Edits to a nanobody designed against an Alba-like protein of Blepharisma stoltei

Target sequence: MESEDNTIKVSAKSNPGSYIFEGKEKLKSKGSVAFHAIGGSIVNAVRASERLIDLGYATLTKFETSCIDEKDFNGQPRKVYKVVLQLARTPDFDSIYDEFEKKRATKN

Starting nanobody sequence: QVQLVESGGGVVQAGGSLRLSCAASGSVSSIFVAAWYRQAPGNVRRLVAAIPIGDNKINYEDSVRGRFTISRDNAENTVSLQMNSLKPEDTAIYYCNVYLKGDDDDDDNSSWGQGTQVTVSS

The two are predicted to dock like this:
């Protein structure tokens, strides 16, 4: 049956383009994608989400915030803030996706 | 700028296996996704498998999931595609592709190899 695996855990260290790519592929295969990000990685999650929306692949369906209790390097308690950005595929997704891939293939 | 050289294509009987290899050279530090695409006669080039550099998940086209495995060797700057249980519909020119970091978070900055023919006879 349908998998729940529409989640992408966003890292501050990875290139934002990787999350745009992975998000687009998740939208294609699952119809939706959820970016989960904490602390410094939140900017990358917002950038990936906004790019996918701007290109016409998706609409934002959920934006959640939460607070997580963690421990810092010294074992001391600290609060870390988390976001979840959920996107859903637009009706035009397939045509936009296919046209983009056709253009890329002819650039050789 | 990145140059890609594919190898490992050929003719194989249905049910057989092939391993494709793609060697990258040049500005390889700019690569953030490596992928294999294929193009059958009369069709558009379509994604087969992609492996991001970093913690992102590997992506497979549904028709190859469980049969093909993409892997990379960072020390050798190579990406490979192990193709098992090959079917006649897998016949295509297989292209290595890498996405390259650009000024914007744009996913259209990429480089292609010349392609390697895979032919699966029934």
């Amino acid at each position: 049956m349908e998998s729940e695996d529409n989640t992408i855990k966003v890292s501050a260290k990875s290139n934002p383009g990787s999350y745009i790519f992975e998000g687009k592929e998740k939208l294609k295969s699952k119809g939706s994608v959820a970016f989960h990000a904490i602390g410094g990685s939140i900017v990358n999650a917002v950038r990936a989400s906004e790019r996918l929306i701007d290109l016409g692949y998706a609409t934002l369906t959920k934006f959640e915030t939460s607070c997580i209790d963690e421990k810092d390097f010294n074992g001391q308690p600290r609060k870390v803030y988390k976001v979840v950005l959920q996107l859903a595929r637009t009706p035009d997704f397939d045509s936009i996706y296919d046209e983009f891939e056709k253009k890329r293939a002819t650039k050789n | 700028q990145v140059q890609l050289v594919e190898s490992g294509g050929g003719v194989v009987q249905a049910g057989g296996s092939l391993r494709l290899s793609c060697a990258a050279s040049g500005s390889v530090s700019s690569i953030f996704v490596a992928a294999w695409y294929r193009q059958a006669p009369g069709n558009v080039r379509r994604l087969v498998a992609a492996i991001p550099i970093g913690d992102n998940k590997i992506n497979y086209e549904d028709s190859v999931r469980g049969r093909f495995t993409i892997s990379r060797d960072n020390a050798e700057n190579t990406v490979s595609l192990q193709m098992n249980s090959l079917k006649p519909e897998d016949t295509a020119i297989y292209y290595c592709n890498v996405y390259l970091k650009g000024d914007d978070d744009d996913d259209d900055n990429s480089s292609w190899g010349q392609g390697t023919q895979v032919t699966v006879s029934s």

The target was a DNA/RNA-binding Alba-like domain-containing protein from Blepharisma stoltei, or possibly one domain of it. Residues are numbered sequentially along each chain, without an antibody numbering scheme. All structures and effects described here were computed, and none was measured in a laboratory.

The site was mostly helical. One target helix presented Ile20 and Phe21 among the charged Glu22, Lys24 and Glu25, a second supplied Arg47 and Arg51, and a third carried Phe100 and Arg104. The starting nanobody met the first helix with all three CDRs and reached the second with a run of aspartates in CDR3. Its framework and CDR3 lay against the third. Each variant was made from the working design, meaning the best design up to that point, and compared with it.

(1) Asparagine 56 to arginine in CDR2, together with tyrosine 99 to glutamate in CDR3, gave a much lower predicted affinity. The binder's Asn56 had hydrogen-bonded to target Glu22, while Tyr99 had rested on target Phe21 and Arg104 and hydrogen-bonded to the latter. Both new charges looked complementary to their neighbours, yet the variant could not be placed reliably on the target. Losing the aromatic ring may have outweighed any attraction. Neither edit was kept.

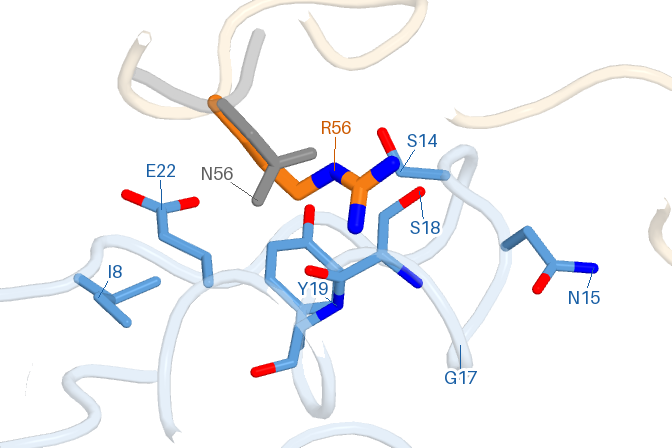
Asparagine 56 to arginine near target Ser18, Tyr19 and Glu22, with the variant laid onto the earlier pose and, as in all close-ups, the old side chain gray, the new one orange and target residues blue. Here and below, any dashes link polar atoms that lie close in one sampled model; only those that persist from model to model count as bonds in the text.

(2) With phenylalanine 32 changed to lysine and aspartate 108 to glycine, the nanobody was expected to be a weaker binder. Phe32 in CDR1 had covered target Asn15, Gly17 and Ser18, and Asp108 in CDR3 had touched target Phe100 and formed a salt bridge with target Lys107. Lysine offers no flat ring, and glycine has no side chain to pair with a charge. The position of the variant was uncertain, and the starting design was retained.

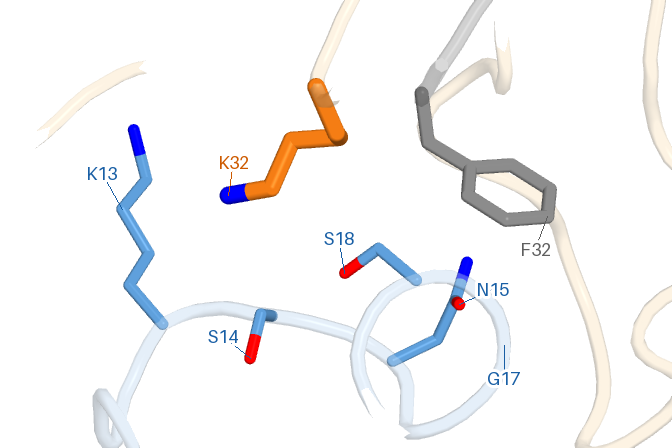
Phenylalanine 32 to lysine beside target Asn15, Gly17 and Ser18.

(3) Glycine 54 to serine and aspartate 107 to tryptophan raised the predicted affinity. Ser54 in CDR2, like the glycine, only grazed the target. In CDR3, Asp107 had contacted target Ile20 and paired with target Lys24, whereas Trp107 spread across target Gly17, Ile20, Phe21, Lys24, Leu55 and Phe100. Covering this largely nonpolar patch probably outweighed the loss of that salt bridge and of the one from binder Asp108 to target Lys107, although the tryptophan was not tested alone. This variant became the working design.

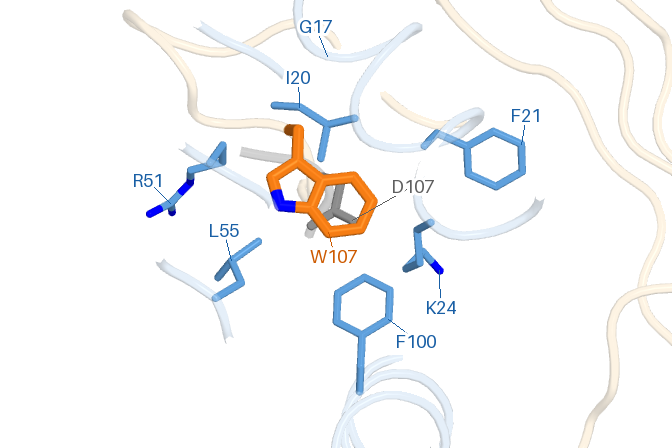
Aspartate 107 to tryptophan among target Ile20, Phe21, Lys24, Leu55 and Phe100.

(4) A much weaker binder was predicted for asparagine 56 to phenylalanine combined with serine 110 to threonine. Both original binder residues had made hydrogen bonds, Asn56 to target Glu22 and Ser110 in CDR3 to target Arg104. Phenylalanine cannot replace the first bond, and threonine keeps a hydroxyl but adds a methyl group that might crowd the second. No dependable model of the complex distinguished these possibilities, and the pair was discarded.

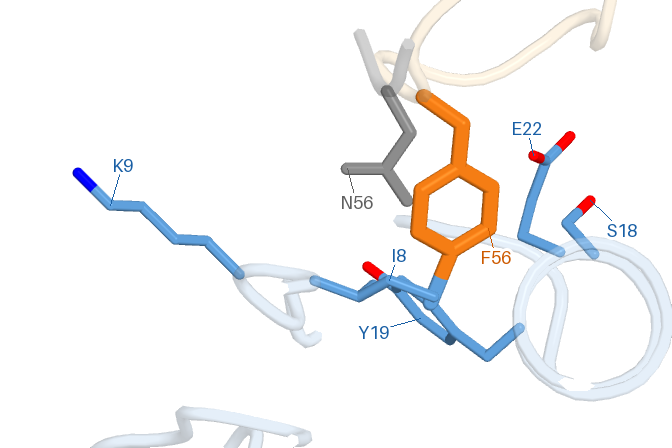
Asparagine 56 to phenylalanine near target Ser18, Tyr19 and Glu22.

(5) The next variant carried asparagine 59 to lysine and serine 110 to isoleucine, and its predicted affinity was far lower. Asn59 in CDR2 had only brushed target Phe21 and Glu25, so it had little to lose. Isoleucine, however, removed the hydroxyl that had bonded to target Arg104. The binding arrangement was unresolved, but this result and variant 4 both fitted a need for a small polar residue at binder position 110. The working design stayed as it was.

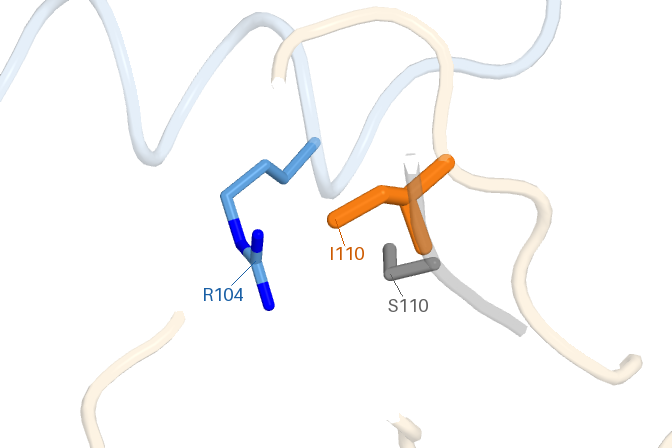
Serine 110 to isoleucine next to target Arg104.

(6) Proline 52 to valine, paired with asparagine 97 to phenylalanine, lowered the predicted affinity sharply. Pro52 in CDR2 had made only marginal contact with target Ser18 and Glu22. Asn97 in CDR3 had hydrogen-bonded to target Arg104, which a phenyl ring cannot do. That lost bond was a plausible cause, though the variant had no trustworthy placement and the valine could also have altered CDR2. Both edits were dropped.

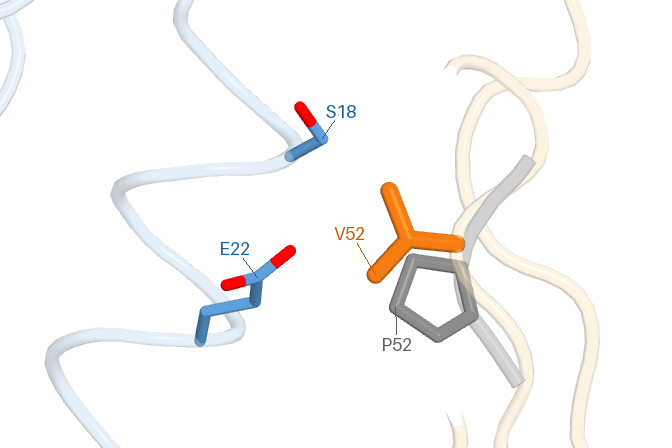
Proline 52 to valine near target Ser18 and Glu22.

(7) When alanine 50 was changed to glutamate and tyrosine 99 to phenylalanine, a far weaker binder was expected. Ala50 in CDR2 had sat against target Phe21, where a larger, charged side chain would probably be hard to bury. Phenylalanine preserved the ring at binder position 99 but lacked the hydroxyl for bonding to target Arg104. Either change could have accounted for the poorly defined complex, and neither was carried forward.

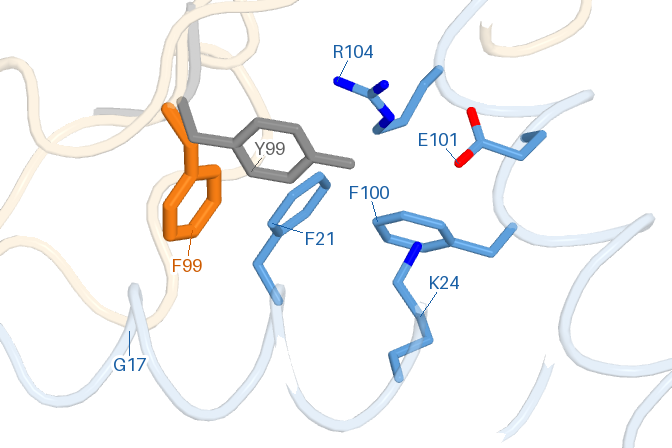
Tyrosine 99 to phenylalanine near target Phe21 and Arg104, with the variant laid onto the earlier pose.

(8) Serine 54 to tyrosine with tyrosine 99 to glutamine was also expected to bind much more weakly. The binder's small Ser54 had lain at the margin of target Ser14 and Glu22, and a ring may not have fitted there. Glutamine can form hydrogen bonds, but lacks the broad face that Tyr99 had presented to target Phe21 and Arg104. The model settled on no clear pose, and the variant was set aside.

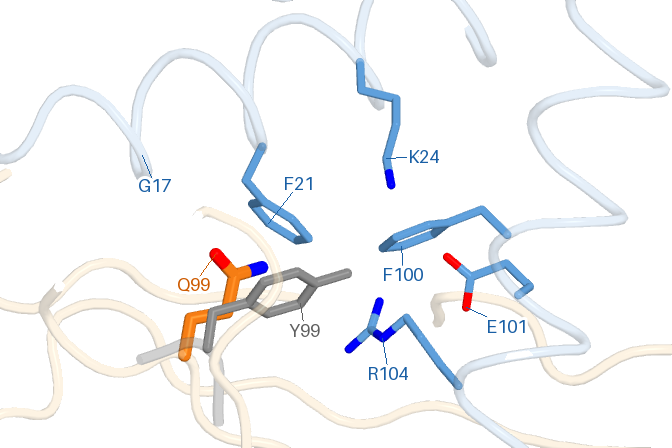
Tyrosine 99 to glutamine near target Phe21, Lys24 and Arg104.

(9) Predicted affinity fell steeply after tyrosine 99 to proline and aspartate 108 to glycine. Proline removed both the ring and the hydroxyl that had engaged target Phe21 and Arg104, while glycine removed the side chain that had touched target Phe100. Because proline restricts a backbone and glycine loosens it, the shape of CDR3 may also have changed. The new contacts could not be assigned with confidence, and the edits were not kept.

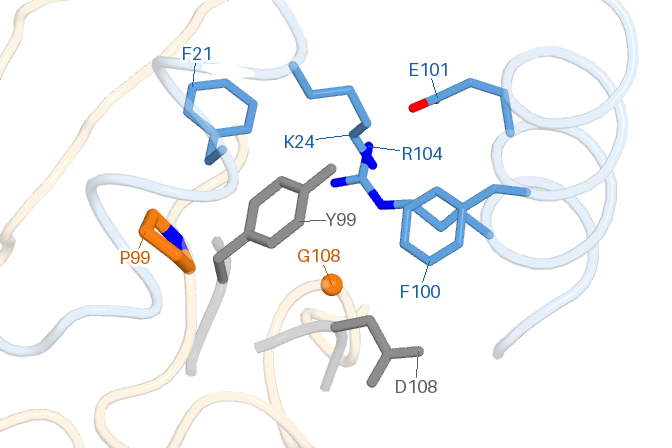
Tyrosine 99 to proline and aspartate 108 to glycine near target Phe21, Phe100 and Arg104.

(10) Two CDR1 edits, phenylalanine 32 to tyrosine and valine 33 to isoleucine, produced a design expected to be a stronger binder. Tyr32 still covered target Asn15, Gly17 and Ser18, and Ile33 still met target Phe21, perhaps more snugly with its extra carbon. Elsewhere, binder Arg46 gained a salt bridge to target Asp98, binder Asp104 gained a backbone hydrogen bond with target Arg51, and binder Asp105 switched from target Arg47 to Arg51. The benefit may therefore have come partly from a small resettling of the interface. Both edits entered the working design.

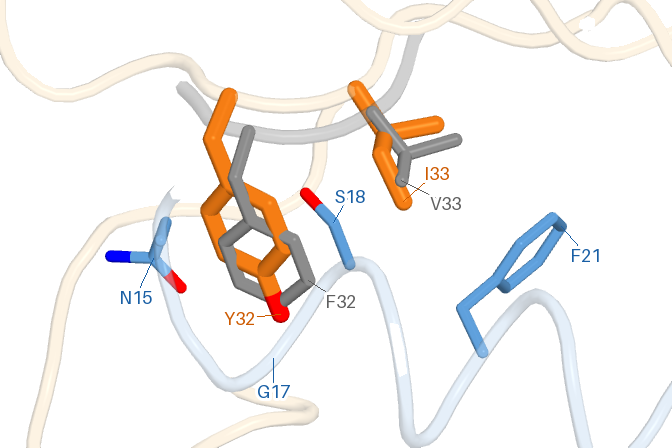
Phenylalanine 32 to tyrosine and valine 33 to isoleucine beside target Asn15, Gly17, Ser18 and Phe21.

(11) Alanine 50 to serine and aspartate 104 to serine led to a lower predicted affinity. Ser50 stayed against target Phe21, but brought a polar group to a nonpolar contact. In CDR3, Ser104 scarcely reached target Arg47 and lost the aspartate's salt bridge to it, along with the backbone hydrogen bond with target Arg51. Binder Asp105 also lost its salt bridge to that second arginine. Either edit could have contributed, and both were left behind.

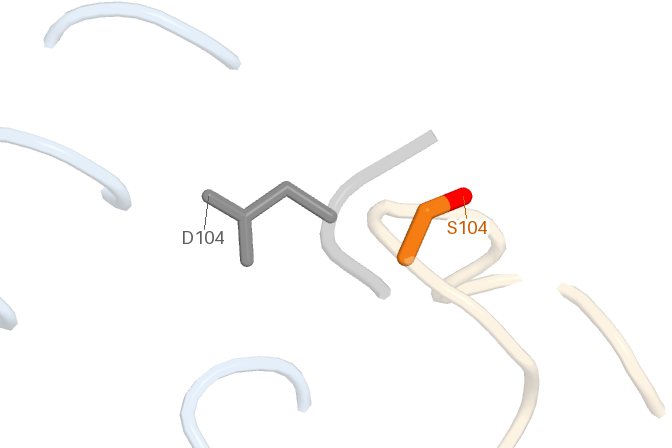
Aspartate 104 to serine, with the old binder laid onto the new pose and no target residue near enough to draw.

(12) With asparagine 59 changed to histidine and aspartate 105 to lysine, predicted affinity was essentially unchanged. His59 made fuller contact with target Glu25, and binder Ser54 gained a hydrogen bond to target Ser14. Lys105 in CDR3 gave up the salt bridge to target Arg51 but made a backbone hydrogen bond with it. Either the gains offset the loss or that salt bridge had mattered little. The working design was retained.

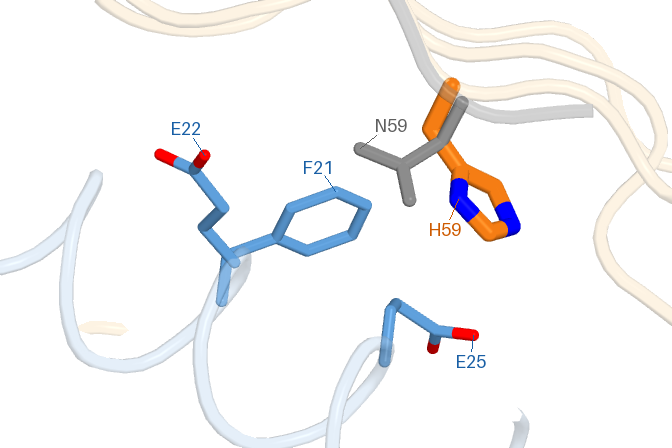
Asparagine 59 to histidine near target Phe21, Glu22 and Glu25.

(13) The combination of isoleucine 33 to tyrosine and asparagine 97 to tryptophan was predicted to be a much weaker binder. Ile33 had fitted against target Phe21, and Asn97 had bonded to target Arg104. Both replacements were large rings in places previously occupied by compact side chains, so crowding was a reasonable inference, though no reliable pose was available to confirm it. The variant was not pursued.

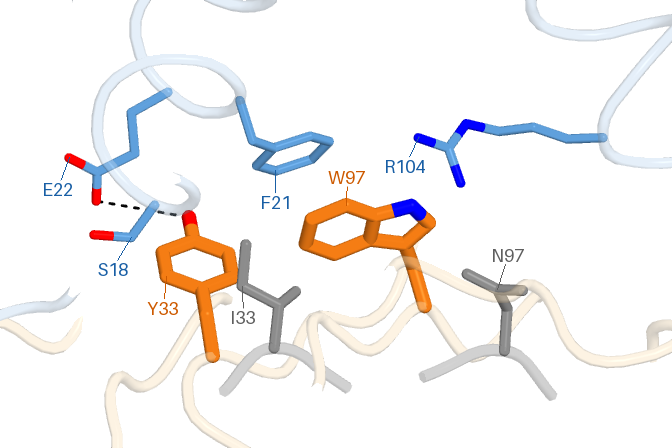
Isoleucine 33 to tyrosine and asparagine 97 to tryptophan near target Phe21 and Arg104.

(14) For proline 52 to tyrosine with serine 111 to valine, predicted affinity was higher. Neither original residue had kept a consistent contact in the working design. Tyr52 now lay against target Phe21 and Glu22, while Val111 in CDR3 only skimmed target Asn108. In CDR2, Ser54 also gained a hydrogen bond to target Ser14, and Lys57 a salt bridge to target Glu22. The contacts suggested that the tyrosine filled unused space beside the helix, but the edits were not separated. This variant became the working design.

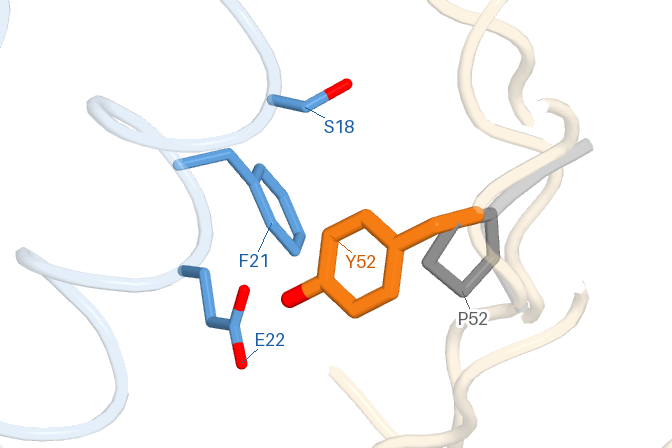
Proline 52 to tyrosine beside target Ser18, Phe21 and Glu22.

(15) Aspartate 104 to tyrosine and aspartate 108 to glycine yielded a weaker predicted binder. Tyr104 remained against target Arg47, but without the salt bridge or the backbone hydrogen bond with target Arg51. Gly108 had only a faint contact with target Phe100, on which the aspartate had rested. CDR3 thus lost contacts with two helices and gained little in return. Neither edit was adopted.

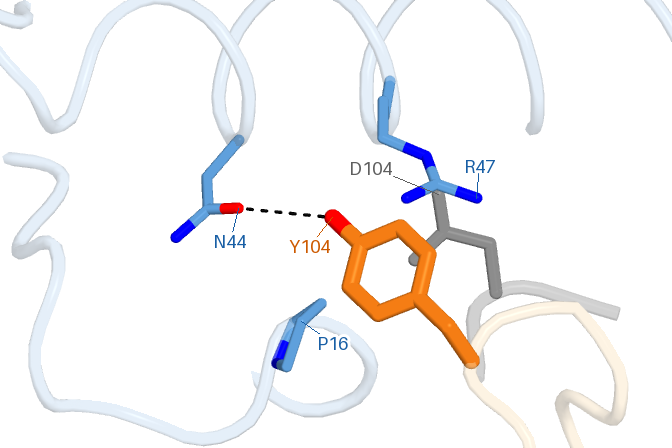
Aspartate 104 to tyrosine near target Pro16, Asn44 and Arg47, with the old binder laid onto the new pose.

(16) Isoleucine 33 to leucine plus tyrosine 99 to arginine gave a far lower predicted affinity. Both new side chains still touched target Phe21, but Arg99 lost the hydrogen bond to target Arg104 and placed a positive charge close to it and to target Lys24. Binder Tyr32 also slipped off target Asn15 and Gly17, and framework Leu47 off target Phe21. New CDR3 contacts with target Gly17 evidently did not compensate. Repulsion probably compounded the loss of the tyrosine, and the variant was discarded.

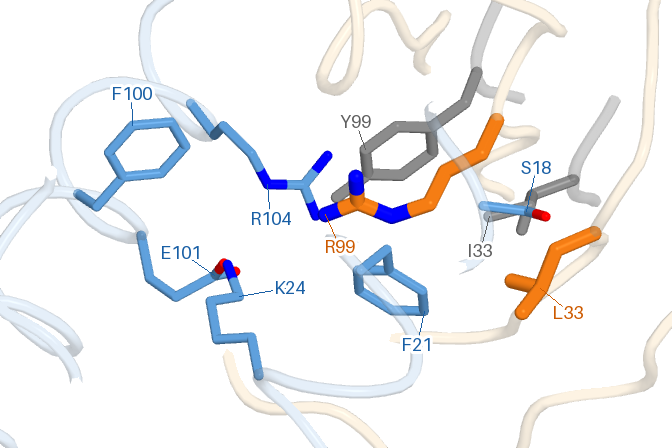
Isoleucine 33 to leucine and tyrosine 99 to arginine near target Phe21, Lys24 and Arg104.

(17) After aspartate 104 to glycine and aspartate 105 to tyrosine, the nanobody was expected to bind about as well as before. The salt bridges to target Arg47 and Arg51 both disappeared. Tyr105 instead lay along target Arg51, made a backbone hydrogen bond with it and also hydrogen-bonded to target Asp54. These contacts may have supplied compensation that variants 11 and 15 lacked, so binder Asp104 appeared useful but replaceable. The working design did not change.

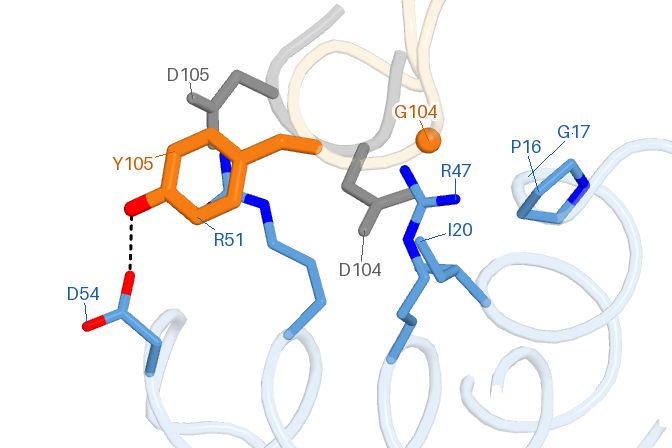
Aspartate 104 to glycine and aspartate 105 to tyrosine near target Arg47, Arg51 and Asp54.

(18) Glycine 102 to alanine and tryptophan 107 to arginine, both in CDR3, made the predicted affinity much lower. Gly102 had only brushed target Asn15, but Trp107 had covered target Ile20, Phe21, Lys24, Leu55 and Phe100. Neither replacement held a lasting contact. Binder Asp104 also lost its hold on target Arg47 and Arg51, although Asp105 paired with the former. Arginine was probably ill suited to a nonpolar patch bordered by positive charges, consistent with variant 3. The edits were not kept.

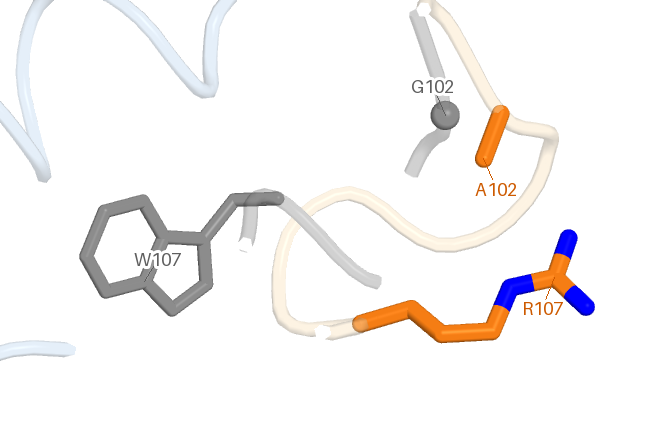
Glycine 102 to alanine and tryptophan 107 to arginine, with the old binder laid onto the new pose and no target residue near enough to draw.

The best design overall was variant 14, which differed from the start by Tyr32, Ile33, Tyr52, Ser54, Trp107 and Val111. Its interface was modelled with confidence, and its predicted affinity was much higher than that of the starting nanobody.

Final nanobody sequence: QVQLVESGGGVVQAGGSLRLSCAASGSVSSIYIAAWYRQAPGNVRRLVAAIYISDNKINYEDSVRGRFTISRDNAENTVSLQMNSLKPEDTAIYYCNVYLKGDDDDWDNSVWGQGTQVTVSS

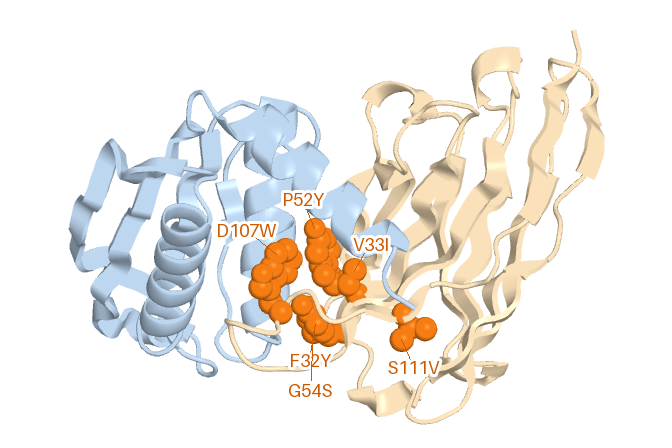
The whole final complex, with the target pale blue, the binder pale orange and the side chains that differ from the start as orange spheres.

The predictions favored an interface built around target Phe21 and Arg104, although edits always came in pairs and single-position preferences remained inferences. Around Phe21 they favored compact nonpolar side chains at binder positions 33 and 50, tyrosine at 52, and tryptophan at 107 reaching across to target Ile20, Leu55 and Phe100. An aromatic ring at binder position 32 suited target Asn15 to Ser18. Target Arg104 was best served by hydrogen bonds from binder Tyr37, Asn97, Tyr99 and Ser110, with Tyr99 also spanning to target Phe21. Salt bridges to target Arg47 and Arg51 appeared more exchangeable, provided other contacts took their place.

The predictions disfavored every variant that replaced binder Tyr99, enlarged Asn97 or Ser110, changed Asn56 or reduced Asp108 to glycine. They also argued against polar or charged side chains at binder position 50, and against positive charge at 99 or 107, beside the target's own Lys24 and arginines.